Student: The target is the molecular chaperone TorD from Natranaerobius trueperi: MISDIRILNYQLLSSLFYDVPNELQLKDYLLITKRLSEICDKDTRNELHFLNNRIESVLDKDLNQIAVEYSKLFLLPNGVVPYASCYLDGKKLLKQESWEQVKDFYMKLGWKIDEDENYLADHISVELAFMAKLVEECDKKVQNQFFNSFLITWLPSLFQDIKNKEISYFYYAVACFGDAFIKKEQNRIWDGGVKNG

The starting nanobody, numbered sequentially like the target, is: EVQLQESGGGLVQAGGSLRLSCAASGSISSMNTLGWYRQAPGKQREVVAVIPTNRLSVYVDSVKGRFTISRDNAKNTVYLQMNSLKPEDTAVYYCNVAKGLLGKNQEWGKGTLVTVSS

Computed backbone of the complex, before any changes:
């Protein structure tokens, strides 16, 4: 059960960043966020309720607004670039050392990104989907290594940048949820180091 | 590429039960999200139930407690057990298989009609 909860949170966050959600996806997210809010910790639950309210608002009012927001945040100039190399490498360019390092991590585990994947290996959606796979298939040592090396290093900064953008409405709530969940995951790793007491 | 075939639809009186099946032509795994969706006449397609992981299922409020989604990965099949059917459950029911949550690389069935008469 707890691994399924973690997998679902990583998959949800990955999916939210993969592409602009359509109406059917938003309705799925509504059900999923309601379910997760029943079973997650208090801090994650509060942000899931916030995200749930934002999903309801978008569904009730204007679906085109979320497409405009997504485009201004992630596709057009002056937005947020959701790639690790743009946060961790000094030049803020794609395909830098951080991208090479995460690709190498995937390869050492025998994992290959699908040939039809539109994003580079260090895109937030790709890294989060891979983390979900690690939770499903690998021991906690591998999970913790990936989290510490490739997620916590830049995701808090990305989420803060999203919150700071004036256009950010739906993705403000997504970033708040992301912050809470990533913090919970960081604490799980810390507690896991002393857990046998 | 996975192809999906729904079966088990038909006409049933209110209060009755039906079991929908969706057979996949290829392998499905724990990393696939499986779902049942429905489209009533004049309405948009809506989610009924999804299994985003092996053991977590979620339902729209209107069917919670009455419908049960399940998966059999060995048979590459997803099921929807529908009990205490109501006329408002009348719709074409569609099966969906996705990599991750509904998005890239999803496959839809052709649908099966469920009609619930009063």
């Amino acid at each position: 059960m707890i691994s399924d909860i973690r997998i679902l949170n990583y998959q949800l966050l990955s999916s939210l960043f993969y592409d602009v959600p359509n109406e059917l996806q938003l309705k799925d997210y509504l059900l999923i966020t309601k379910r997760l809010s029943e079973i997650c910790d208090k801090d994650t639950r509060n942000e899931l309720h916030f995200l749930n309210n934002r999903i309801e608002s978008v569904l009730d009012k204007d679906l085109n607004q979320i497409a405009v927001e997504y485009s201004k945040l992630f596709l057009l100039p002056n937005g947020v670039v959701p790639y690790a190399s743009c946060y961790l490498d000094g030049k803020k360019l794609l395909k830098q050392e951080s991208w090479e390092q995460v690709k190498d991590f995937y390869m050492k585990l025998g994992w290959k990104i699908d040939e039809d994947e539109n994003y580079l290996a260090d895109h937030i959606s790709v890294e989060l989907a891979f983390m979900a796979k690690l939770v499903e298939e690998c021991d906690k040592k591998v999970q913790n290594q990936f989290f510490n090396s490739f997620l916590i290093t830049w995701l808090p900064s990305l989420f803060q940048d999203i919150k700071n953008k004036e256009i950010s409405y739906f993705y403000y709530a997504v970033a708040c949820f992301g912050d809470a969940f990533i913090k919970k995951e960081q604490n799980r790793i810390w507690d896991g180091g002393v857990k046998n007491g | 590429e996975v192809q999906l075939q729904e079966s088990g639809g038909g006409l049933v009186q209110a209060g009755g039960s039906l079991r929908l099946s969706c057979a996949a032509s290829g392998s499905i795994s724990s990393m696939n999200t499986l779902g049942w969706y429905r489209q009533a006449p004049g309405k948009q397609r809506e989610v009924v139930a999804v299994i985003p992981t092996n053991r977590l299922s979620v339902y729209v409020d209107s069917v919670k407690g009455r419908f049960t989604i399940s998966r059999d990965n060995a048979k590459n099949t997803v099921y929807l057990q529908m009990n205490s059917l109501k006329p408002e459950d009348t719709a074409v029911y569609y099966c969906n298989v996705a990599k991750g949550l509904l998005g890239k690389n999803q496959e839809w069935g052709k649908g099966t009609l469920v009609t619930v008469s009063s």

All structures and binding effects here are computed, not measured.

Step 1 is S57E in the binder's CDR2, where serine only grazes target R35. What happens?

Tutor: Predicted binding is weaker. Glutamate could pair with arginine, but it stays just as marginal to R35. Elsewhere, binder K104 gains a salt bridge to target E117, while binder T53 loses its packing against target D4. The added charge seems to find no partner.

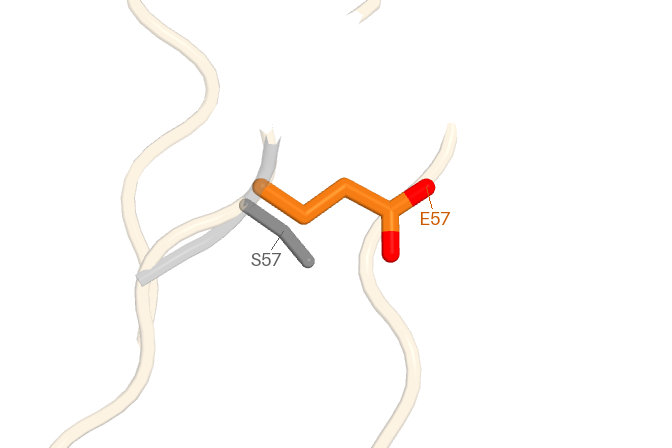
S57E, with no target residue near enough to draw; close-ups show old side chains in gray, new ones in orange and target residues in blue. Only one of the repeated predictions is pictured each time, with dashes for its possible hydrogen bonds; the discussion ignores those that don't recur across predictions.

Student: Step 2 combines L56F and L101Y. Binder L56 rests against target D4, and L101, in CDR3, sits among target L8, Q11, L12 and I32. How do aromatics fare?

Tutor: The variant ranks far worse, and no reliable binding pose emerges. A ring may be too bulky for the space around L101, but either mutation could be responsible.

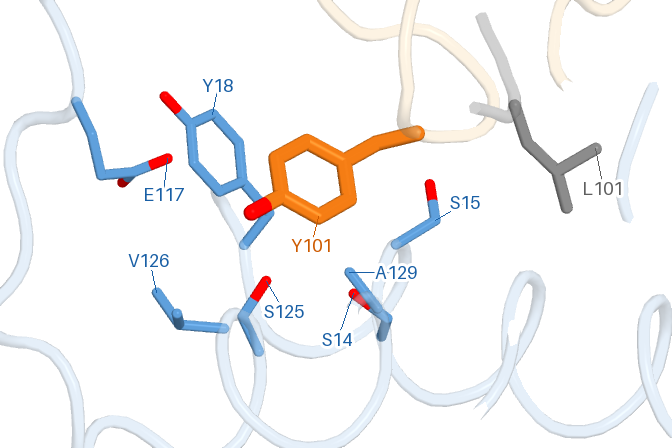
L101Y laid onto the earlier design's pose, near target S15, Y18, E117 and A129.

Student: Step 3 is Y59N, at a CDR2 tyrosine that just brushes target L31.

Tutor: It is predicted to bind far more weakly. Asparagine brushes the same residue, so the contacts don't explain this. Perhaps the tyrosine supports the nanobody's own structure.

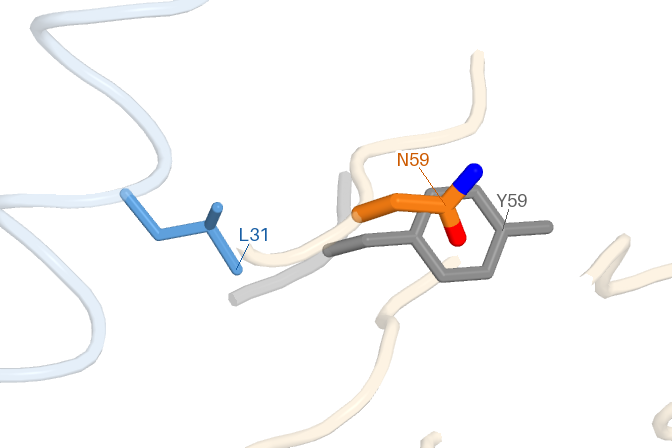
Y59N beside target L31.

Student: What about L102P in step 4? This CDR3 leucine makes a backbone hydrogen bond to target Q25.

Tutor: Predicted binding is stronger, making this the best design so far. The hydrogen bond remains. Proline restricts backbone motion, so it may hold the loop in a shape that suits the target.

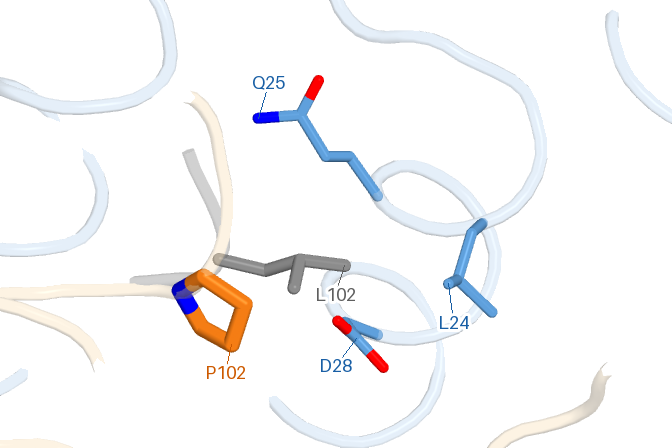
L102P near target L24, Q25 and D28.

Student: Step 5 adds N54G and S57T to that design. Binder N54 lies at the fringe of target D4, and S57 at the fringe of R35.

Tutor: The pair is inferior by the score. T57 gains a backbone hydrogen bond to R35, and G54 stays marginal. However, binder M31 loses its backbone bond to target Q11, while binder T53 and L56 lose packing against target D4 and M1, respectively. Those losses may outweigh the gain.

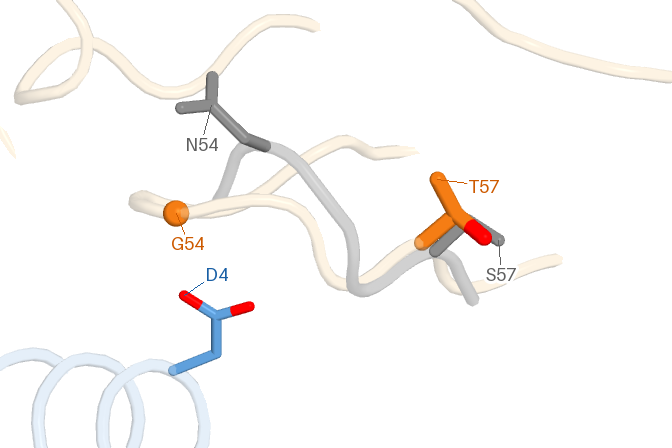
S57T and N54G, with target D4.

Student: Step 6 makes L101I, P102L and K104R in CDR3. L101 now nestles among target Q11, L12, S15, Y29 and I32, P102 bonds to Q25, and K104 leans on Y18.

Tutor: This ranks far worse. R104 keeps Y18 and pairs with target E117, but I101 retains only S15, and L102 makes just glancing contacts. Binder K99 also loses its salt bridge to target D114. The loop appears unseated, though no single mutation can be blamed.

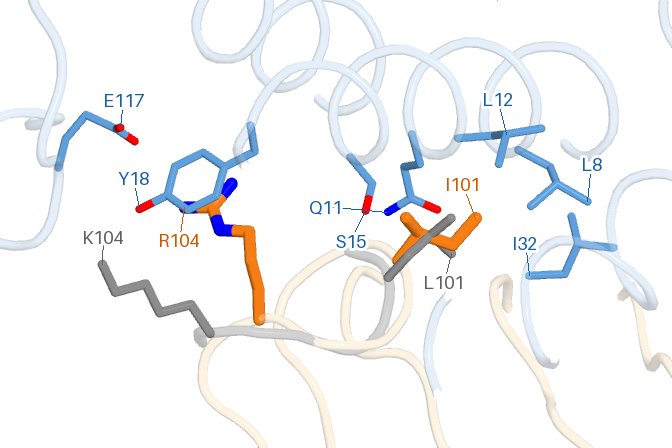
L101I and K104R among target L8, Q11, L12, S15, Y18, I32 and E117.

Student: Step 7 is T53R, P102V and K104R. In CDR2, T53 hydrogen-bonds to target D4 and touches I7; P102 and K104 have their Q25 and Y18 contacts.

Tutor: Predicted binding is weaker, despite many new contacts. R53 forms salt bridges with target D4 and E136, V102 meets target D28, and R104 bonds to target S14, S125 and E117. Meanwhile, binder L101 slips off target S15 and Y29. Exposed polar bonds compete with water and may not compensate for lost packing.

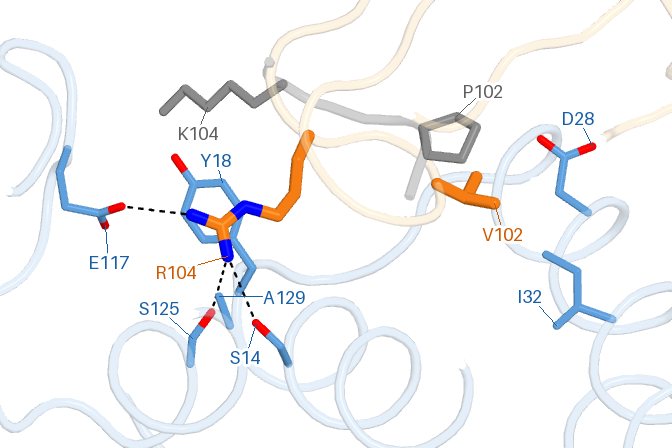
K104R and P102V near target S14, Y18, D28, E117 and S125.

Student: Step 8 takes K104R alone, again replacing the lysine against target Y18.

Tutor: Predicted binding is essentially unchanged, so lysine stays. Arginine keeps Y18 and adds the E117 salt bridge, while binder L56 loses touch with target L8. Either long, positive side chain seems to serve, so the drops in steps 6 and 7 probably involve the other mutations.

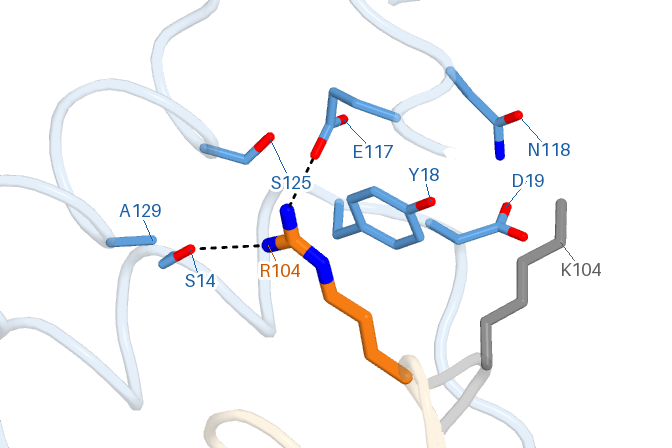
K104R beside target S14, Y18, E117 and S125.

Student: Step 9 brings T53P, S57D and G100L. T53 contacts target D4 and I7, S57 skims R35, and G100, in CDR3, skims Q11.

Tutor: It is far inferior by the score, and its pose is too uncertain to read. Proline removes a hydrogen-bonding hydroxyl, aspartate adds charge, and leucine puts bulk where there was none. Any of these might contribute.

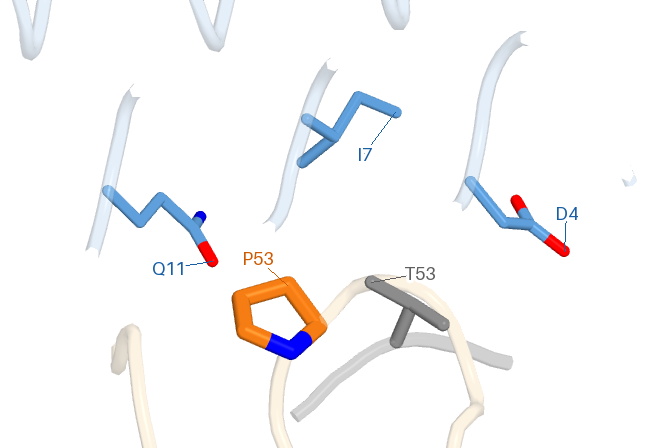
T53P near target D4, I7 and Q11.

Student: Step 10 shortens CDR2 side chains with T53S, R55G and V58A. T53 holds target D4 and I7, R55 forms a salt bridge with D4, and V58 lies against target L31, I32 and R35.

Tutor: The variant is predicted to bind more weakly. S53 keeps only its packing against D4, G55 cannot make the salt bridge, and A58 loses I32. Binder S57 gains a backbone bond to R35, but a looser hold on the helix bearing D4 plausibly costs more.

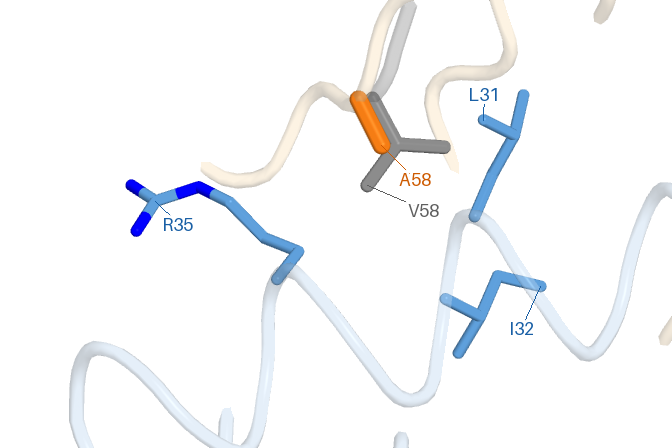
V58A facing target L31, I32 and R35.

Student: Step 11 pairs K99A with L101I. K99 makes the salt bridge to target D114, and L101 occupies the pocket lined by target Q11, L12, S15, Y29 and I32.

Tutor: It ranks far worse. A99 has no lasting target contact, while I101 keeps the leucine's neighbours. That points toward the lost salt bridge, although isoleucine's different branching could also fit less well.

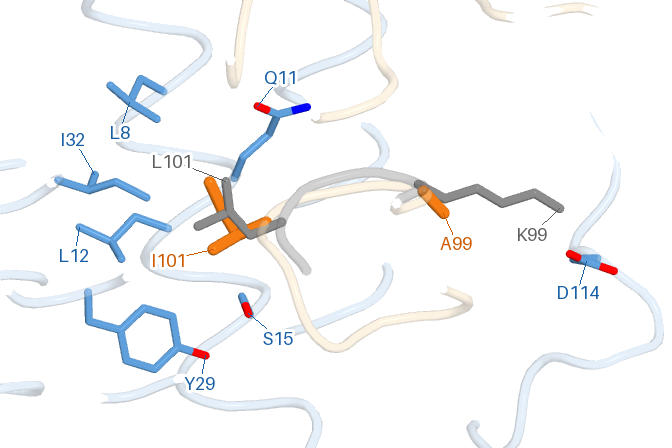
L101I and K99A, with target Q11, L12, S15, Y29, I32 and D114.

Student: Step 12 is G100I by itself, at the glycine that grazes target Q11.

Tutor: Predicted binding is far weaker. Isoleucine finds no stable contact, binder M31 loses target I7, and binder L56 loses target M1 and I5. The loop probably needs glycine's small size or backbone freedom, which would also fit step 9.

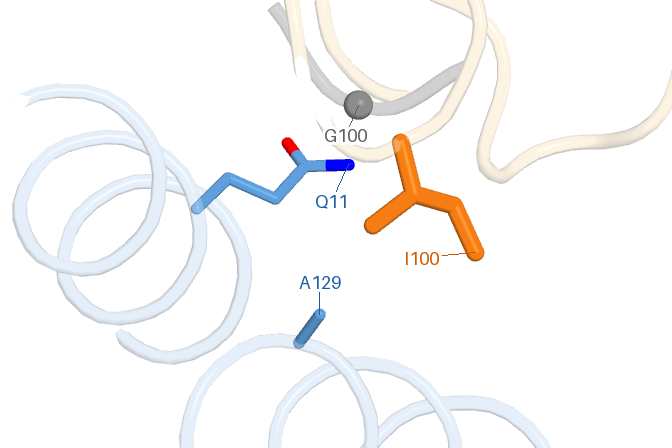
G100I near target Q11 and A129.

Student: Step 13 is M31L, P52L and K104R. Binder M31, in CDR1, touches target I7, A132, K133 and E136, with a backbone bond to Q11. Binder P52, in CDR2, meets target L8, and K104 meets Y18.

Tutor: This is predicted to bind more tightly and becomes the best design so far, carrying all three mutations alongside P102. Binder L31 keeps Q11, K133 and E136, L52 spans target L8 and I32, and R104 adds bonds to target S14 and E117. CDR2 also readjusts: T53 bonds to target Q11, and N54 to target D4. Since K104R was neutral alone, the leucines are likelier contributors, perhaps through L52 covering more hydrophobic surface.

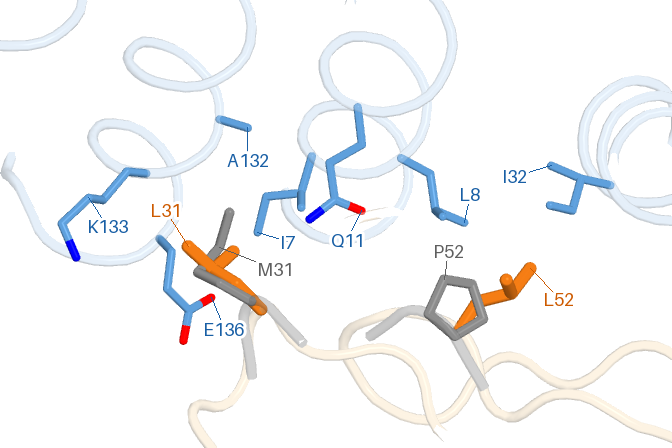
M31L and P52L among target L8, Q11, I32, K133 and E136.

Student: Step 14 applies N54G and P102V. In this design, N54 hydrogen-bonds to target D4 and P102 rests on target D28.

Tutor: It ranks about the same, so neither is kept. G54 gives up the bond, while V102 keeps D28, reaches target Y29 and makes a backbone bond to target S15. Binder L101 loses S15. Gains and losses may cancel.

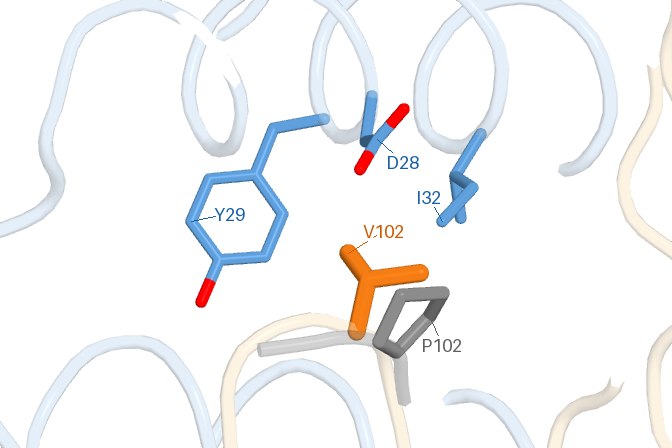
P102V beside target D28, Y29 and I32.

Student: Step 15 combines N54G with V58A. N54 has that bond to target D4, and V58 sits against target L31 and R35.

Tutor: The result is superior by the score, and both mutations join the best design so far. G54 has no persistent contact, while A58 keeps both neighbours. Binder R55 gains a salt bridge to target E136 and S57 a backbone bond to target R35, though R104 loses target S14. Smaller residues may let CDR2 settle differently. Both mutations also appeared in variants that ranked worse, so context seems to matter; unlike step 10, this design retains T53 and R55.

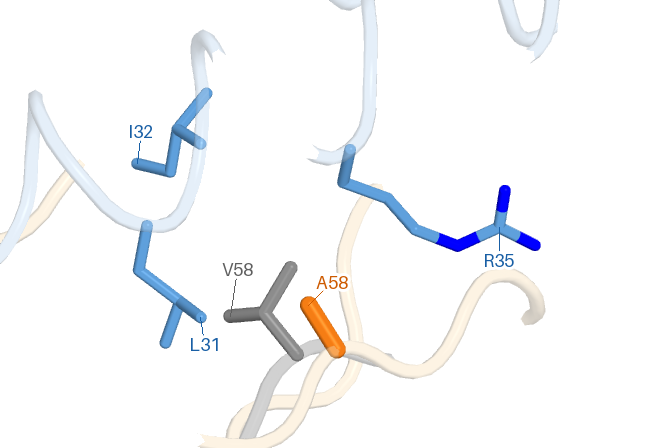
V58A against target L31, I32 and R35.

Student: Step 16 is L31F and P102D. Binder L31 contacts target Q11, K133 and E136, and P102 lies on target D28.

Tutor: It ranks far worse. D102 makes backbone bonds to target S15 and Q25, but F31 has no settled contact, and binder S30 and R55 both lose their bonds to target E136. The ring may not fit, and aspartate may be unwelcome near the acidic D28; the effects can't be separated.

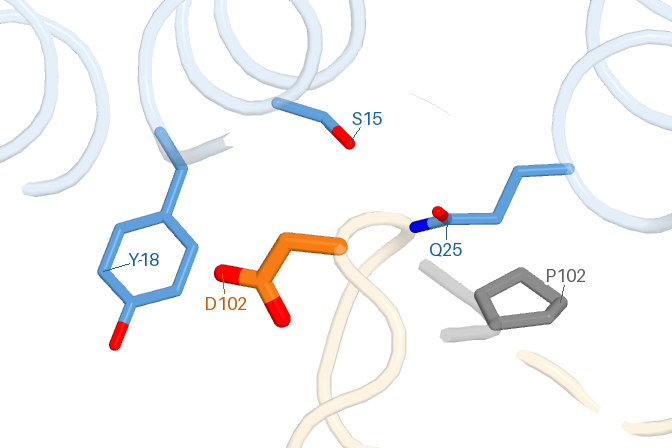
P102D, with the old binder laid onto the new pose, near target S15, Y18 and Q25.

Student: Step 17 tries S30K and A58M. Binder S30, in CDR1, hydrogen-bonds to target E136, and A58 touches target L31 and R35.

Tutor: Predicted binding is far weaker. K30 touches E136 without forming a salt bridge, and the hydrogen bond disappears. M58 additionally reaches target I32, but binder R55 loses E136. The longer side chains may disturb the arrangement around that glutamate.

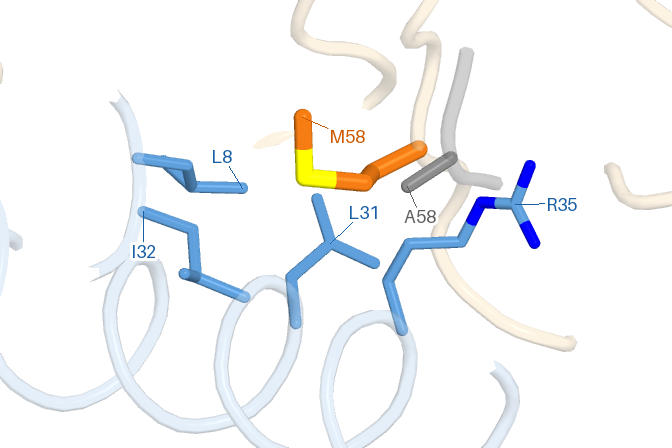
A58M near target L8, L31, I32 and R35.

Student: Step 18 is L101W, at the leucine tucked among target Q11, L12, S15 and I32.

Tutor: It is predicted to bind far more weakly. Tryptophan keeps those neighbours and adds target L8 and Y29, yet binder R55 loses its salt bridge to target E136. The large ring probably shifts the binder. Every variant with tyrosine, isoleucine or tryptophan here ranks far worse, although only tryptophan is tried alone.

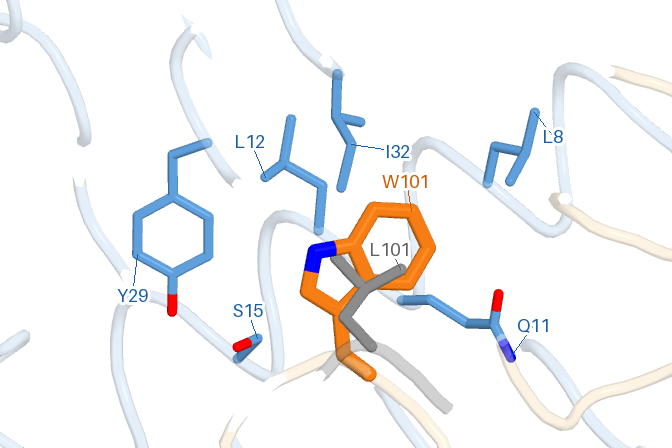
L101W among target L8, Q11, L12, S15, Y29 and I32.

Student: Which design is best overall?

Tutor: The one from step 15, with M31L, P52L, N54G, V58A, L102P and K104R. It ranks far better than the start, and its interface is predicted with confidence. Its sequence is: EVQLQESGGGLVQAGGSLRLSCAASGSISSLNTLGWYRQAPGKQREVVAVILTGRLSAYVDSVKGRFTISRDNAKNTVYLQMNSLKPEDTAVYYCNVAKGLPGRNQEWGKGTLVTVSS

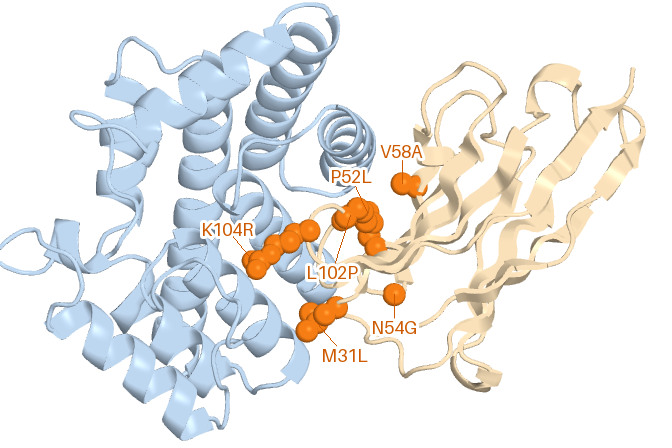
The final complex, with the target pale blue, the binder pale orange and side chains that differ from the start as orange spheres.

Student: What does this target want from a binder?

Tutor: The predictions favor moderately sized hydrophobic side chains against its helices: binder L101 among target Q11, L12, S15 and I32, binder L52 over target L8 and I32, and binder L31 beside target K133 and E136. Binder A58 and framework V47 and V50 cover target L31, while framework Y37 and W108 cover target L24, though these framework positions are never varied.

Around that core, they favor polar partners for the target's acids: binder K99 for D114, R55 for D4 and E136, and S30 for E136, with T53 also lying against D4. Lysine or arginine at binder position 104 suits target Y18. For loop shape, they favor keeping G100 and having proline at 102, although valine appears tolerable there.

They disfavor bulk at binder positions 100 and 101, glutamate at 57 and asparagine in place of Y59. Less certainly, they disfavor an aromatic at binder position 31 and long side chains at 30 and 58. Throughout, extra contacts count for little in the predictions when they come at the expense of the existing fit.